# Designing a minibinder for a pterin-binding domain

The target is a pterin-binding domain-containing protein from Nitrospinota.

Target sequence: MKAGAKIINDITGFQKFPEMADVISMFGAGVVLMHMQGSPVNMQKNPSYKNVVQEVKEFLEKSINISKGAGILSDQIAIDPGIGFGKNQKHNLEILNKLEMFIELGKPILIGVSRKSLLETY

Starting binder sequence: QKKRTETVLLIFRGRSYIAEFEVSDDNVRVLSIRRAGSGSVSSSRREEILEFFDKNRPALLPIFQLQ

Predicted structure:
């Protein structure tokens, strides 16, 4: 019994491993497509965007299209803009202030708001 | 057996909710769902959100493990 859920959670929204979308489609499972710039080991080194909200939206739209192309149904898809994943405080706040831009993608939006670690940083 | 609480902001059908989950090594269980602002959650909307989380249960655990 491998942890198949860990395999299913491709934090690149299938963009590094698009074949995982085929696997998800076969099982009829839900998927959460998340944005991250970089990788877990380097994502906070110097995150940079020209327009973080637009870039995250475009990334998620591409991931949605990959999912649909693999046969994942619309009601199986949710999105996550990836607060704190390859983003500084300014980027995170811009995303939170403009969440309506992500509503246009037509999927439920999940945002993890784990919070005491931010307070303990200072 | 390690258990912890995770909190998620959910935007679902045009409204914002706060959901709390109990997370263990191999399970995710919904503890509560409330409006992010004022107001209450109707029974029918609560059922819709619970069904949504049930369909997405396999995807939730890995997301919480990254946090």
């Amino acid at each position: 019994m491998k942890a198949g859920a860990k395999i299913i959670n491709d934090i690149t929204g299938f963009q590094k491993f698009p074949e995982m979308a085929d696997v998800i489609s076969m099982f009829g499972a839900g998927v959460v497509l998340m944005h991250m710039q970089g990788s877990p080991v380097n994502m906070q080194k110097n995150p940079s965007y020209k327009n973080v909200v637009q870039e995250v939206k475009e990334f998620l739209e591409k991931s949605i299209n990959i999912s649909k192309g693999a046969g994942i149904l619309s009601d199986q898809i949710a999105i996550d803009p990836g607060i704190g994943f390859g983003k500084n405080q300014k980027h995170n706040l811009e995303i939170l202030n403009k969440l309506e831009m992500f509503i246009e993608l037509g999927k439920p939006i999940l945002i993890g708001v784990s919070r005491k670690s931010l307070l303990e940083t200072y | 057996q390690k258990k912890r609480t995770e909190t998620v902001l959910l935007i679902f059908r045009g409204r914002s909710y706060i959901a709390e989950f109990e997370v263990s090594d191999d399970n995710v269980r919904v503890l509560s769902i409330r409006r992010a602002g004022s107001g209450s959650v109707s029974s029918s909307r609560r059922e819709e959100i619970l069904e949504f989380f049930d369909k997405n249960r396999p995807a939730l655990l890995p997301i919480f493990q990254l946090q």

All structures and outcomes here are computed rather than measured, so every statement about binding is a prediction drawn from a modeled interface.

## The binder's helix

The first candidate, Asp54→Glu in the binder's helix, leaves predicted binding unchanged. Neither side chain holds a steady contact with the target, and the swap only lengthens an acidic group. Nearby, binder Ala59 slips off target Val31, at no evident cost. The starting design remains the parent, the best design so far and the one on which the next candidate is built.

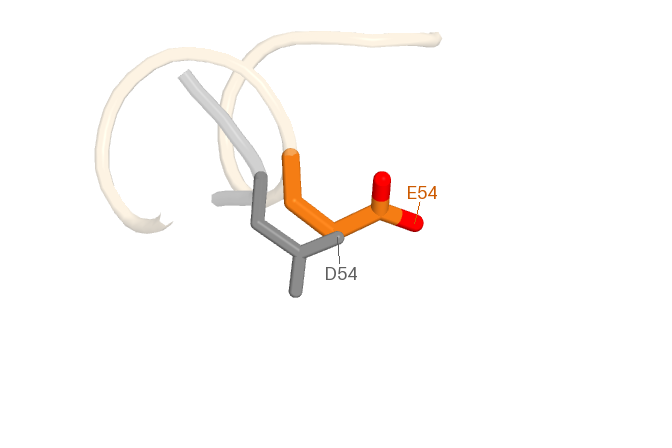
Asp54→Glu, with no target residue near enough to draw; in the close-ups, old side chains are gray, new ones orange and target residues blue. Dashes in these pictures mark polar contacts in a single prediction; some don't hold up in repeat predictions, and the text doesn't count them.

Ile63→Gln, further along the helix, also makes no real difference to predicted binding. Glutamine preserves isoleucine's contact with target Val32 and adds a hydrogen bond to target Asp80. That bond may simply offset the cost of placing a polar group against a nonpolar surface. The parent keeps Ile63.

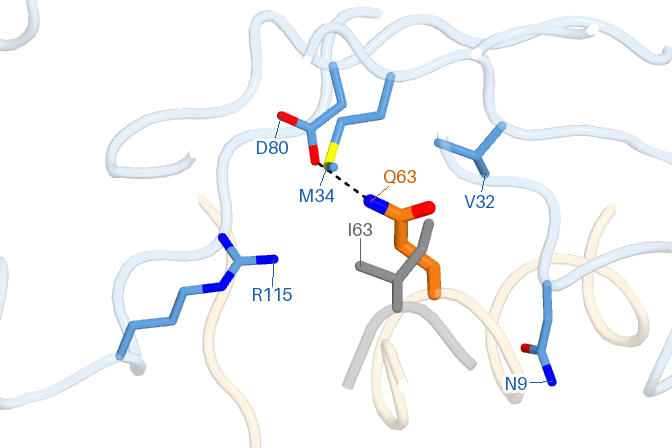
Ile63→Gln beside target Asn9, Val32, Met34, Asp80 and Arg115.

Ala59→Ser is predicted to strengthen binding. Alanine rests against target Val31 and Val32, while serine stays on Val32 and hydrogen-bonds to its backbone. Elsewhere, binder Asn56, Ile63 and Leu66 pick up target Val32, Met34 and Pro40, respectively, although the salt bridge from binder Lys55 to target Asp75 is lost. A small hydroxyl probably suits this spot because it reaches the backbone without crowding the helix. This candidate becomes the parent.

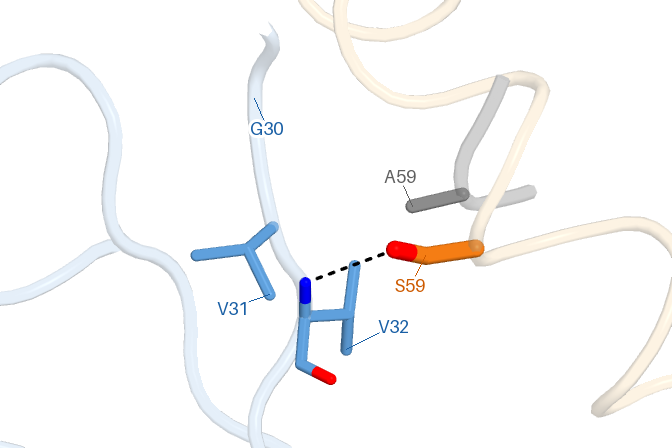
Ala59→Ser with target Gly30, Val31 and Val32.

## The binder's first strand and the helix beside it

With Phe12→Trp, in the binder's first strand, predicted binding is essentially unchanged. Either ring lies against target Pro108. Binder Phe52 shifts from target Pro108 and Leu110 to Gln76 and Ile77, binder Phe53 reaches Leu110, and Ser59 loses its packing on target Val32. The larger ring seems to redistribute contacts without a net gain, and Phe12 stays.

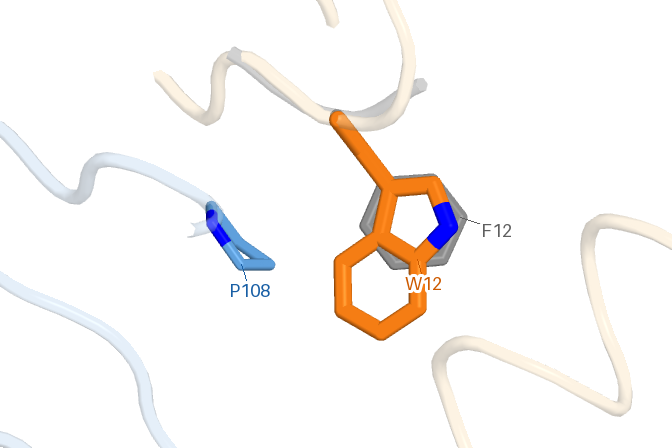
Phe12→Trp next to target Pro108.

Leu9→Gln in the strand, together with Leu60→Met in the helix, is expected to hurt binding. Like leucine, Gln9 pairs backbone to backbone with target Ile111 and touches its side chain. Leu60 only grazes target Val32 and Leu110, and methionine grazes Val32 alone. A polar amide may be a poor partner for Ile111, but the swaps come together and neither can take the blame. Both are dropped.

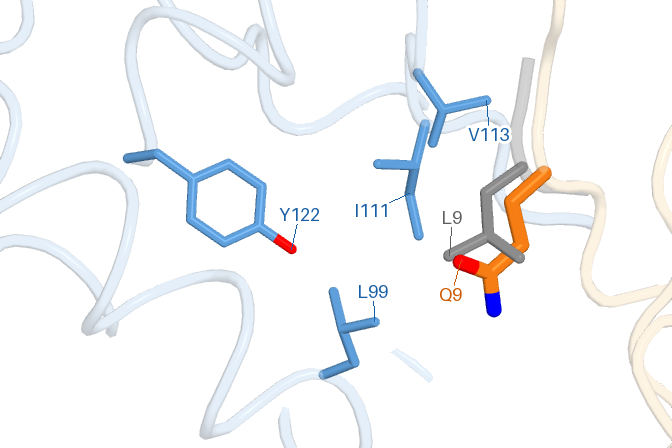
Leu9→Gln among target Leu99, Ile111, Val113 and Tyr122.

The candidate combining Ile11→Lys in the strand with Leu66→Val in the helix is far inferior by the score. In the parent, binder Ile11 pairs with the backbone of target Ile109 and nestles among Leu99, Ile103 and Ile109, while binder Leu66 covers target Ile8, Ile11, Pro40 and Phe85. The binder now docks differently: Lys11 forms a backbone hydrogen bond with target Met26, and Val66 has no lasting contact. A charge in a hydrophobic patch and a shorter side chain at 66 could each contribute, and neither is kept.

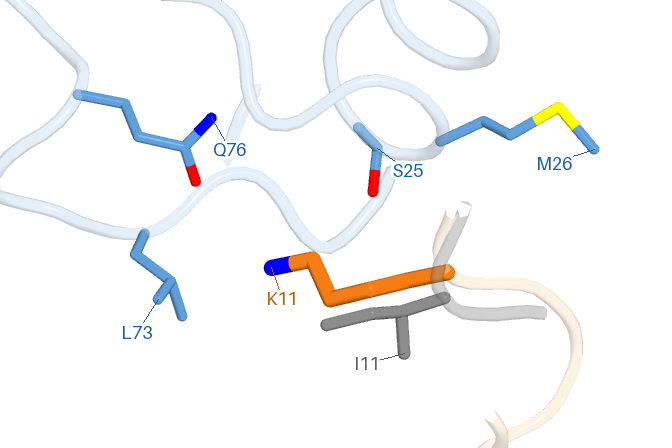
Ile11→Lys, with the old binder laid onto the new pose, near target Ser25, Met26, Leu73 and Gln76.

Predicted binding is reduced by Leu10→Ile. This strand leucine lightly brushes target Ile109 and Leu110, whereas isoleucine brushes only Ile109. Such faint contacts hardly explain the result, though branching closer to the backbone might disturb local packing. Leucine is retained.

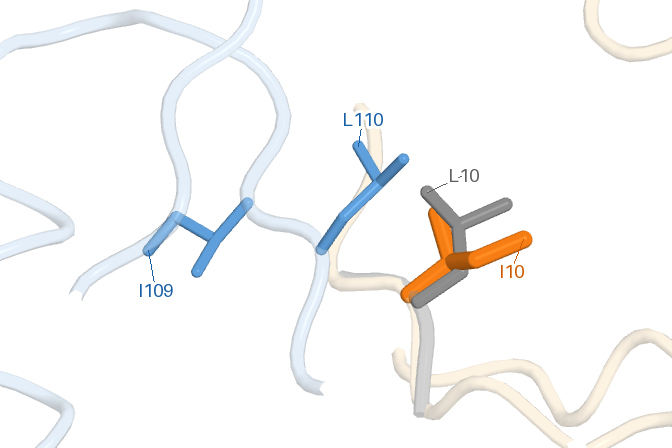
Leu10→Ile beside target Ile109 and Leu110.

## Helix positions 52 and 66 and the surrounding strands

Arg4→His in the first strand, made along with Leu66→Met, is predicted to boost binding. Position 4 has no stable target contact with either residue. Met66 stays on target Ile11 and Phe85 but gives up leucine's contacts with Ile8 and Pro40. Flexible methionine might fit more comfortably, yet the contacts do not account for the gain, and neither swap is tested alone. Both pass into the new parent.

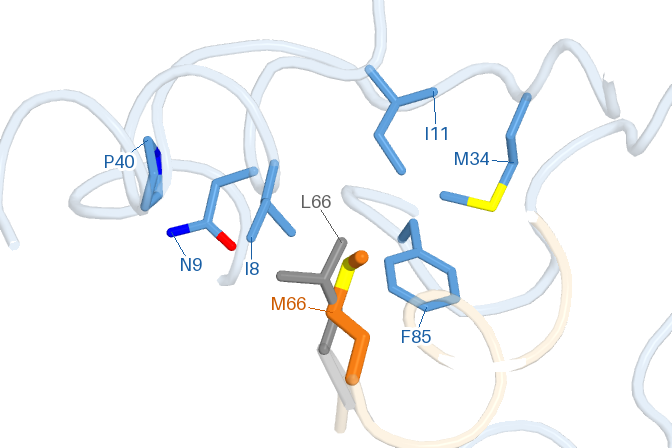
Leu66→Met with target Ile8, Asn9, Ile11, Met34, Pro40 and Phe85.

Phe52→Asn is predicted to weaken binding severely. The parent's phenylalanine extends from the helix onto target Ala78, Pro108 and Leu110, an entirely nonpolar patch. With asparagine, the binder has no reliably modeled position on the target. A small polar amide presumably cannot replace the ring's broad hydrophobic surface, so Phe52 stays.

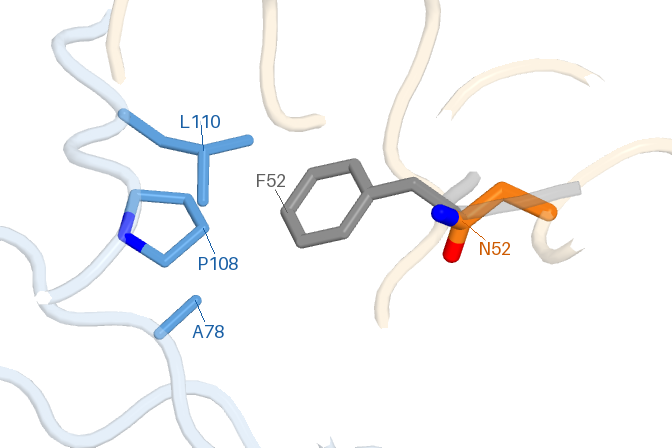
Phe52→Asn, with the variant laid onto the earlier design's pose, near target Ala78, Pro108 and Leu110.

Pairing Leu10→Ala with Phe52→Tyr gives a candidate that is much inferior by the score. No trustworthy complex emerges, so the light touch of Leu10 on target Ile109 and Leu110 and the packing of Phe52 have no counterparts to inspect. Alanine removes bulk from the strand, and tyrosine brings a hydroxyl toward a nonpolar patch. Either could be responsible, and the parent stands.

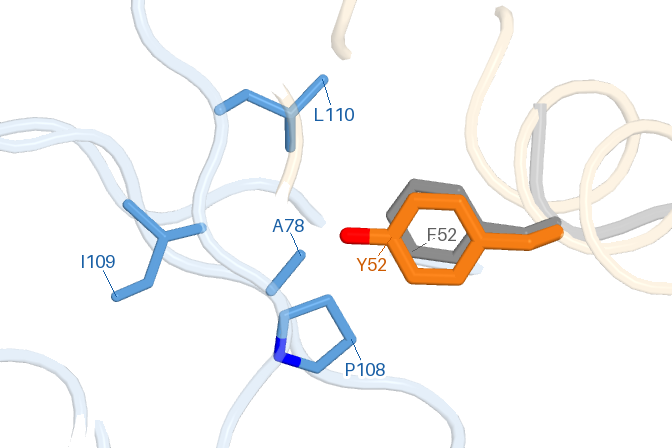
Phe52→Tyr, with the variant laid onto the earlier design's pose, near target Ala78, Pro108, Ile109 and Leu110.

Ser24→Thr, in the binder's second strand, is expected neither to help nor to hurt. Neither residue engages the target steadily, so the added methyl group has no obvious partner there. The swap is not carried forward.

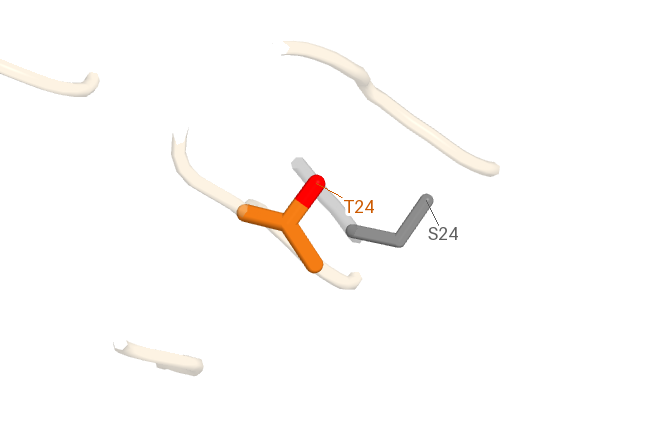
Ser24→Thr, with no target residue close enough to draw.

Together, Phe52→Met and Leu60→Ile are predicted to diminish binding sharply. Where phenylalanine spans target Ala78, Pro108 and Leu110, methionine only skims Pro108. Ile60 settles on target Leu110, which Leu60 merely grazes, and binder Leu10 and Ile63 gain target Leu110 and Ile11, respectively. These additions evidently do not compensate. The lost ring is a plausible cause, although the swap at 60 may contribute, and both are discarded.

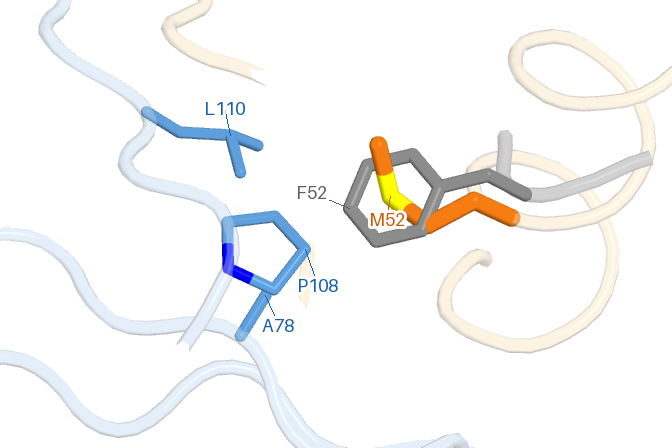
Phe52→Met facing target Ala78, Pro108 and Leu110.

Met66→Gln is expected to hurt binding. Methionine lies against target Ile11 and Phe85, while glutamine retains only Phe85. Since the two side chains are similar in length, the likely problem is a polar tip on a hydrophobic surface. The parent keeps Met66.

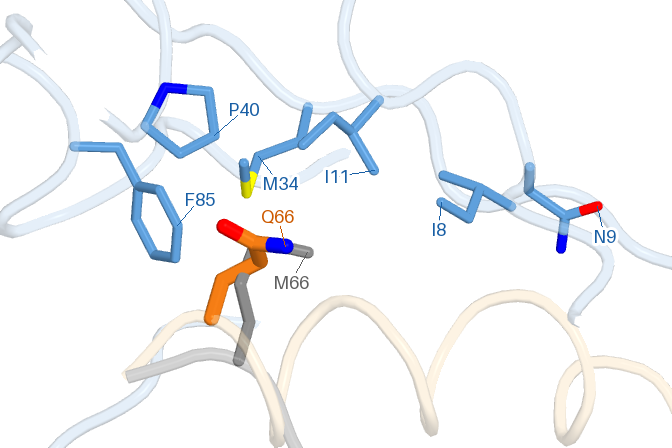
Met66→Gln with target Ile8, Asn9, Ile11, Met34, Pro40 and Phe85.

## The strand pairing and helix position 56

Predicted binding is greatly reduced by Leu9→His. Histidine maintains both the backbone pairing and the side-chain contact with target Ile111, and binder Leu10 gains a contact with target Leu110. The contacts alone therefore do not explain the drop. A rigid, polar ring may fit this nonpolar site less well than leucine, which remains in the parent.

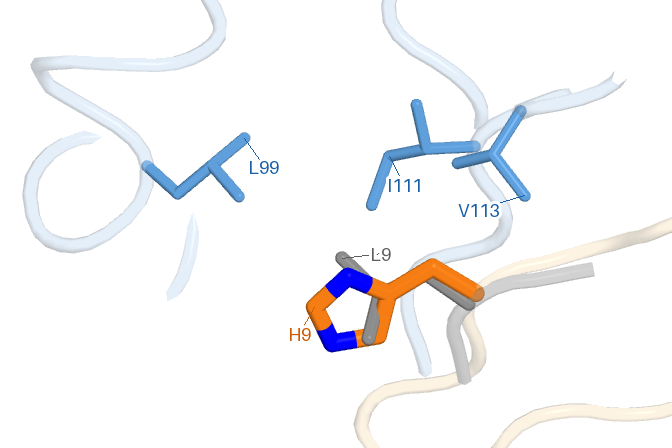
Leu9→His among target Leu99, Ile111 and Val113.

Asn56→Ile, in the helix, leaves predicted binding about where it was. Both residues sit against target Gly30 and Val32, but isoleucine cannot make asparagine's hydrogen bond to the Val31 backbone. Binder Lys55 regains its salt bridge with target Asp75, and target Leu110 exchanges binder Phe52 for Leu10. The gains and losses appear to cancel, and the parent is unchanged.

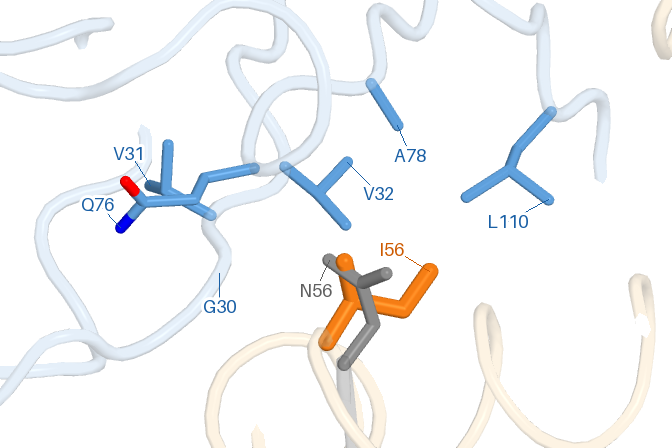
Asn56→Ile with target Gly30, Val31, Val32, Gln76, Ala78 and Leu110.

Leu9→Ala is predicted to weaken binding considerably. The backbone still pairs with target Ile111, but the lone methyl group no longer reaches its side chain. New contacts from binder Leu10 to target Leu110 and from binder Lys55 to target Gly30 do not make up the loss. Taken with the histidine result, this suggests that position 9 needs both bulk and nonpolar character. Leu9 stays.

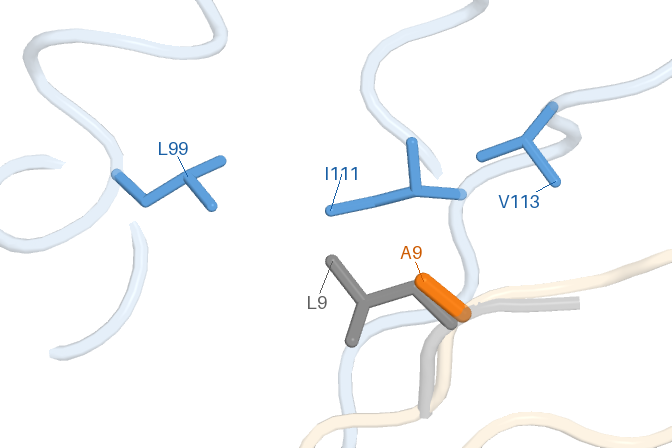
Leu9→Ala among target Leu99, Ile111 and Val113.

The double swap Leu10→His and Phe12→Asp is expected to hurt binding badly. In the parent, Leu10 skims target Ile109 and Leu110, and Phe12 rests on target Pro108. The candidate cannot be placed on the target with any confidence. Making both positions polar may spoil the strand's hydrophobic face, though the two effects cannot be separated. Neither swap is adopted.

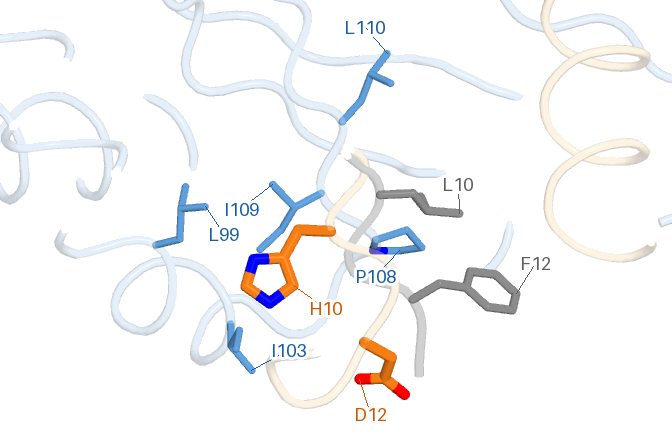
Leu10→His and Phe12→Asp with target Leu99, Ile103, Pro108, Ile109 and Leu110.

With Asn56→Leu, predicted binding is improved. Leucine gives up the hydrogen bond to the target backbone but extends the packing from Gly30 and Val32 to include Val31 and Ala78. Binder Phe52 moves from target Leu110 to Ile77, while binder Leu10 and Leu60 settle onto target Leu110 and Val32, respectively. Isoleucine, just as hydrophobic, brings no gain here, so shape probably matters: leucine branches farther from the backbone and reaches Ala78. This candidate becomes the parent.

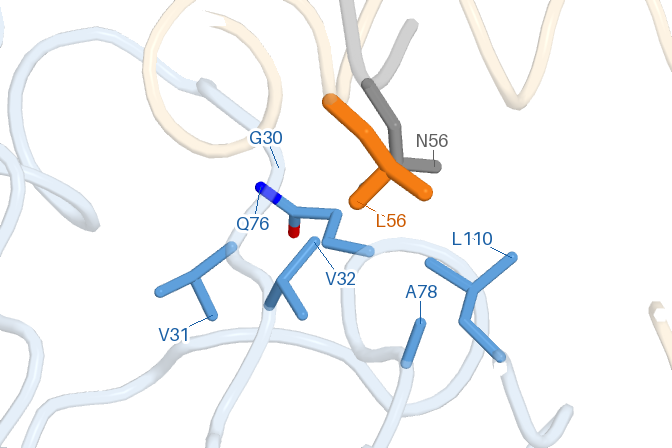
Asn56→Leu with target Gly30, Val31, Val32, Gln76, Ala78 and Leu110.

Leu56→Glu is predicted to diminish binding steeply. Glutamate still touches target Gly30, Val31 and Val32 and hydrogen-bonds to the backbone of both valines, but it loses Ala78. Binder Phe52 leaves target Ile77, while binder Phe53 gains target Leu110 and binder Pro62 and Ile63 gain target Ile11. Because neutral asparagine is tolerated here, the likely cost is burying a charge, which the hydrogen bonds fail to repay. Leu56 is kept.

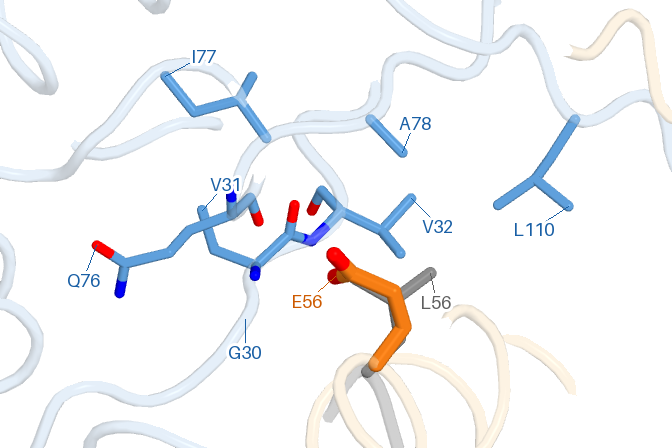
Leu56→Glu with target Gly30, Val31, Val32, Gln76, Ile77, Ala78 and Leu110.

## The whole interface

The best design carries Arg4→His, Asn56→Leu, Ala59→Ser and Leu66→Met. It is far superior to the starting design by the score, and its interface is modeled with confidence.

Final binder sequence: QKKHTETVLLIFRGRSYIAEFEVSDDNVRVLSIRRAGSGSVSSSRREEILEFFDKLRPSLLPIFQMQ

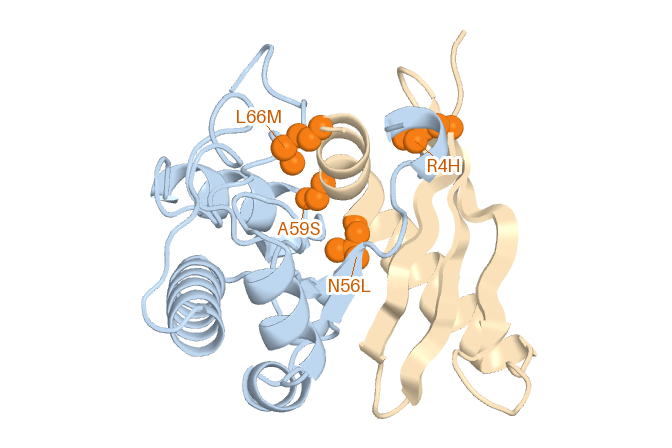
The final complex, with the target pale blue, the binder pale orange and the side chains that differ from the start as orange spheres.

The predictions favor a binder that pairs a strand with the target and lays a mostly nonpolar helix face alongside. Binder Thr7, Leu9 and Ile11 bond backbone to backbone with target Val113, Ile111 and Ile109, respectively. Side chains matter as well: leucine is preferred at 9 and 10, and either phenylalanine or tryptophan serves at 12, against target Pro108. Isoleucine at 11 is worth keeping, though it is changed only as part of a pair.

On the helix, the predictions favor phenylalanine at 52, over target Ile77, Ala78 and Pro108, and leucine at 56, spanning target Gly30 to Val32 and Ala78. Position 59 benefits from a small serine that bonds to the target's Val32 backbone, and 66 suits a long nonpolar side chain such as methionine against target Ile11 and Phe85. Position 63 accepts isoleucine or glutamine, while conservative swaps at 24 and 54 make little difference.

The modeled outcomes argue against shrinking Leu9, giving up the phenylalanine at 52, placing polar groups at 9 or 66, and burying an acidic side chain at 56, even one that adds hydrogen bonds.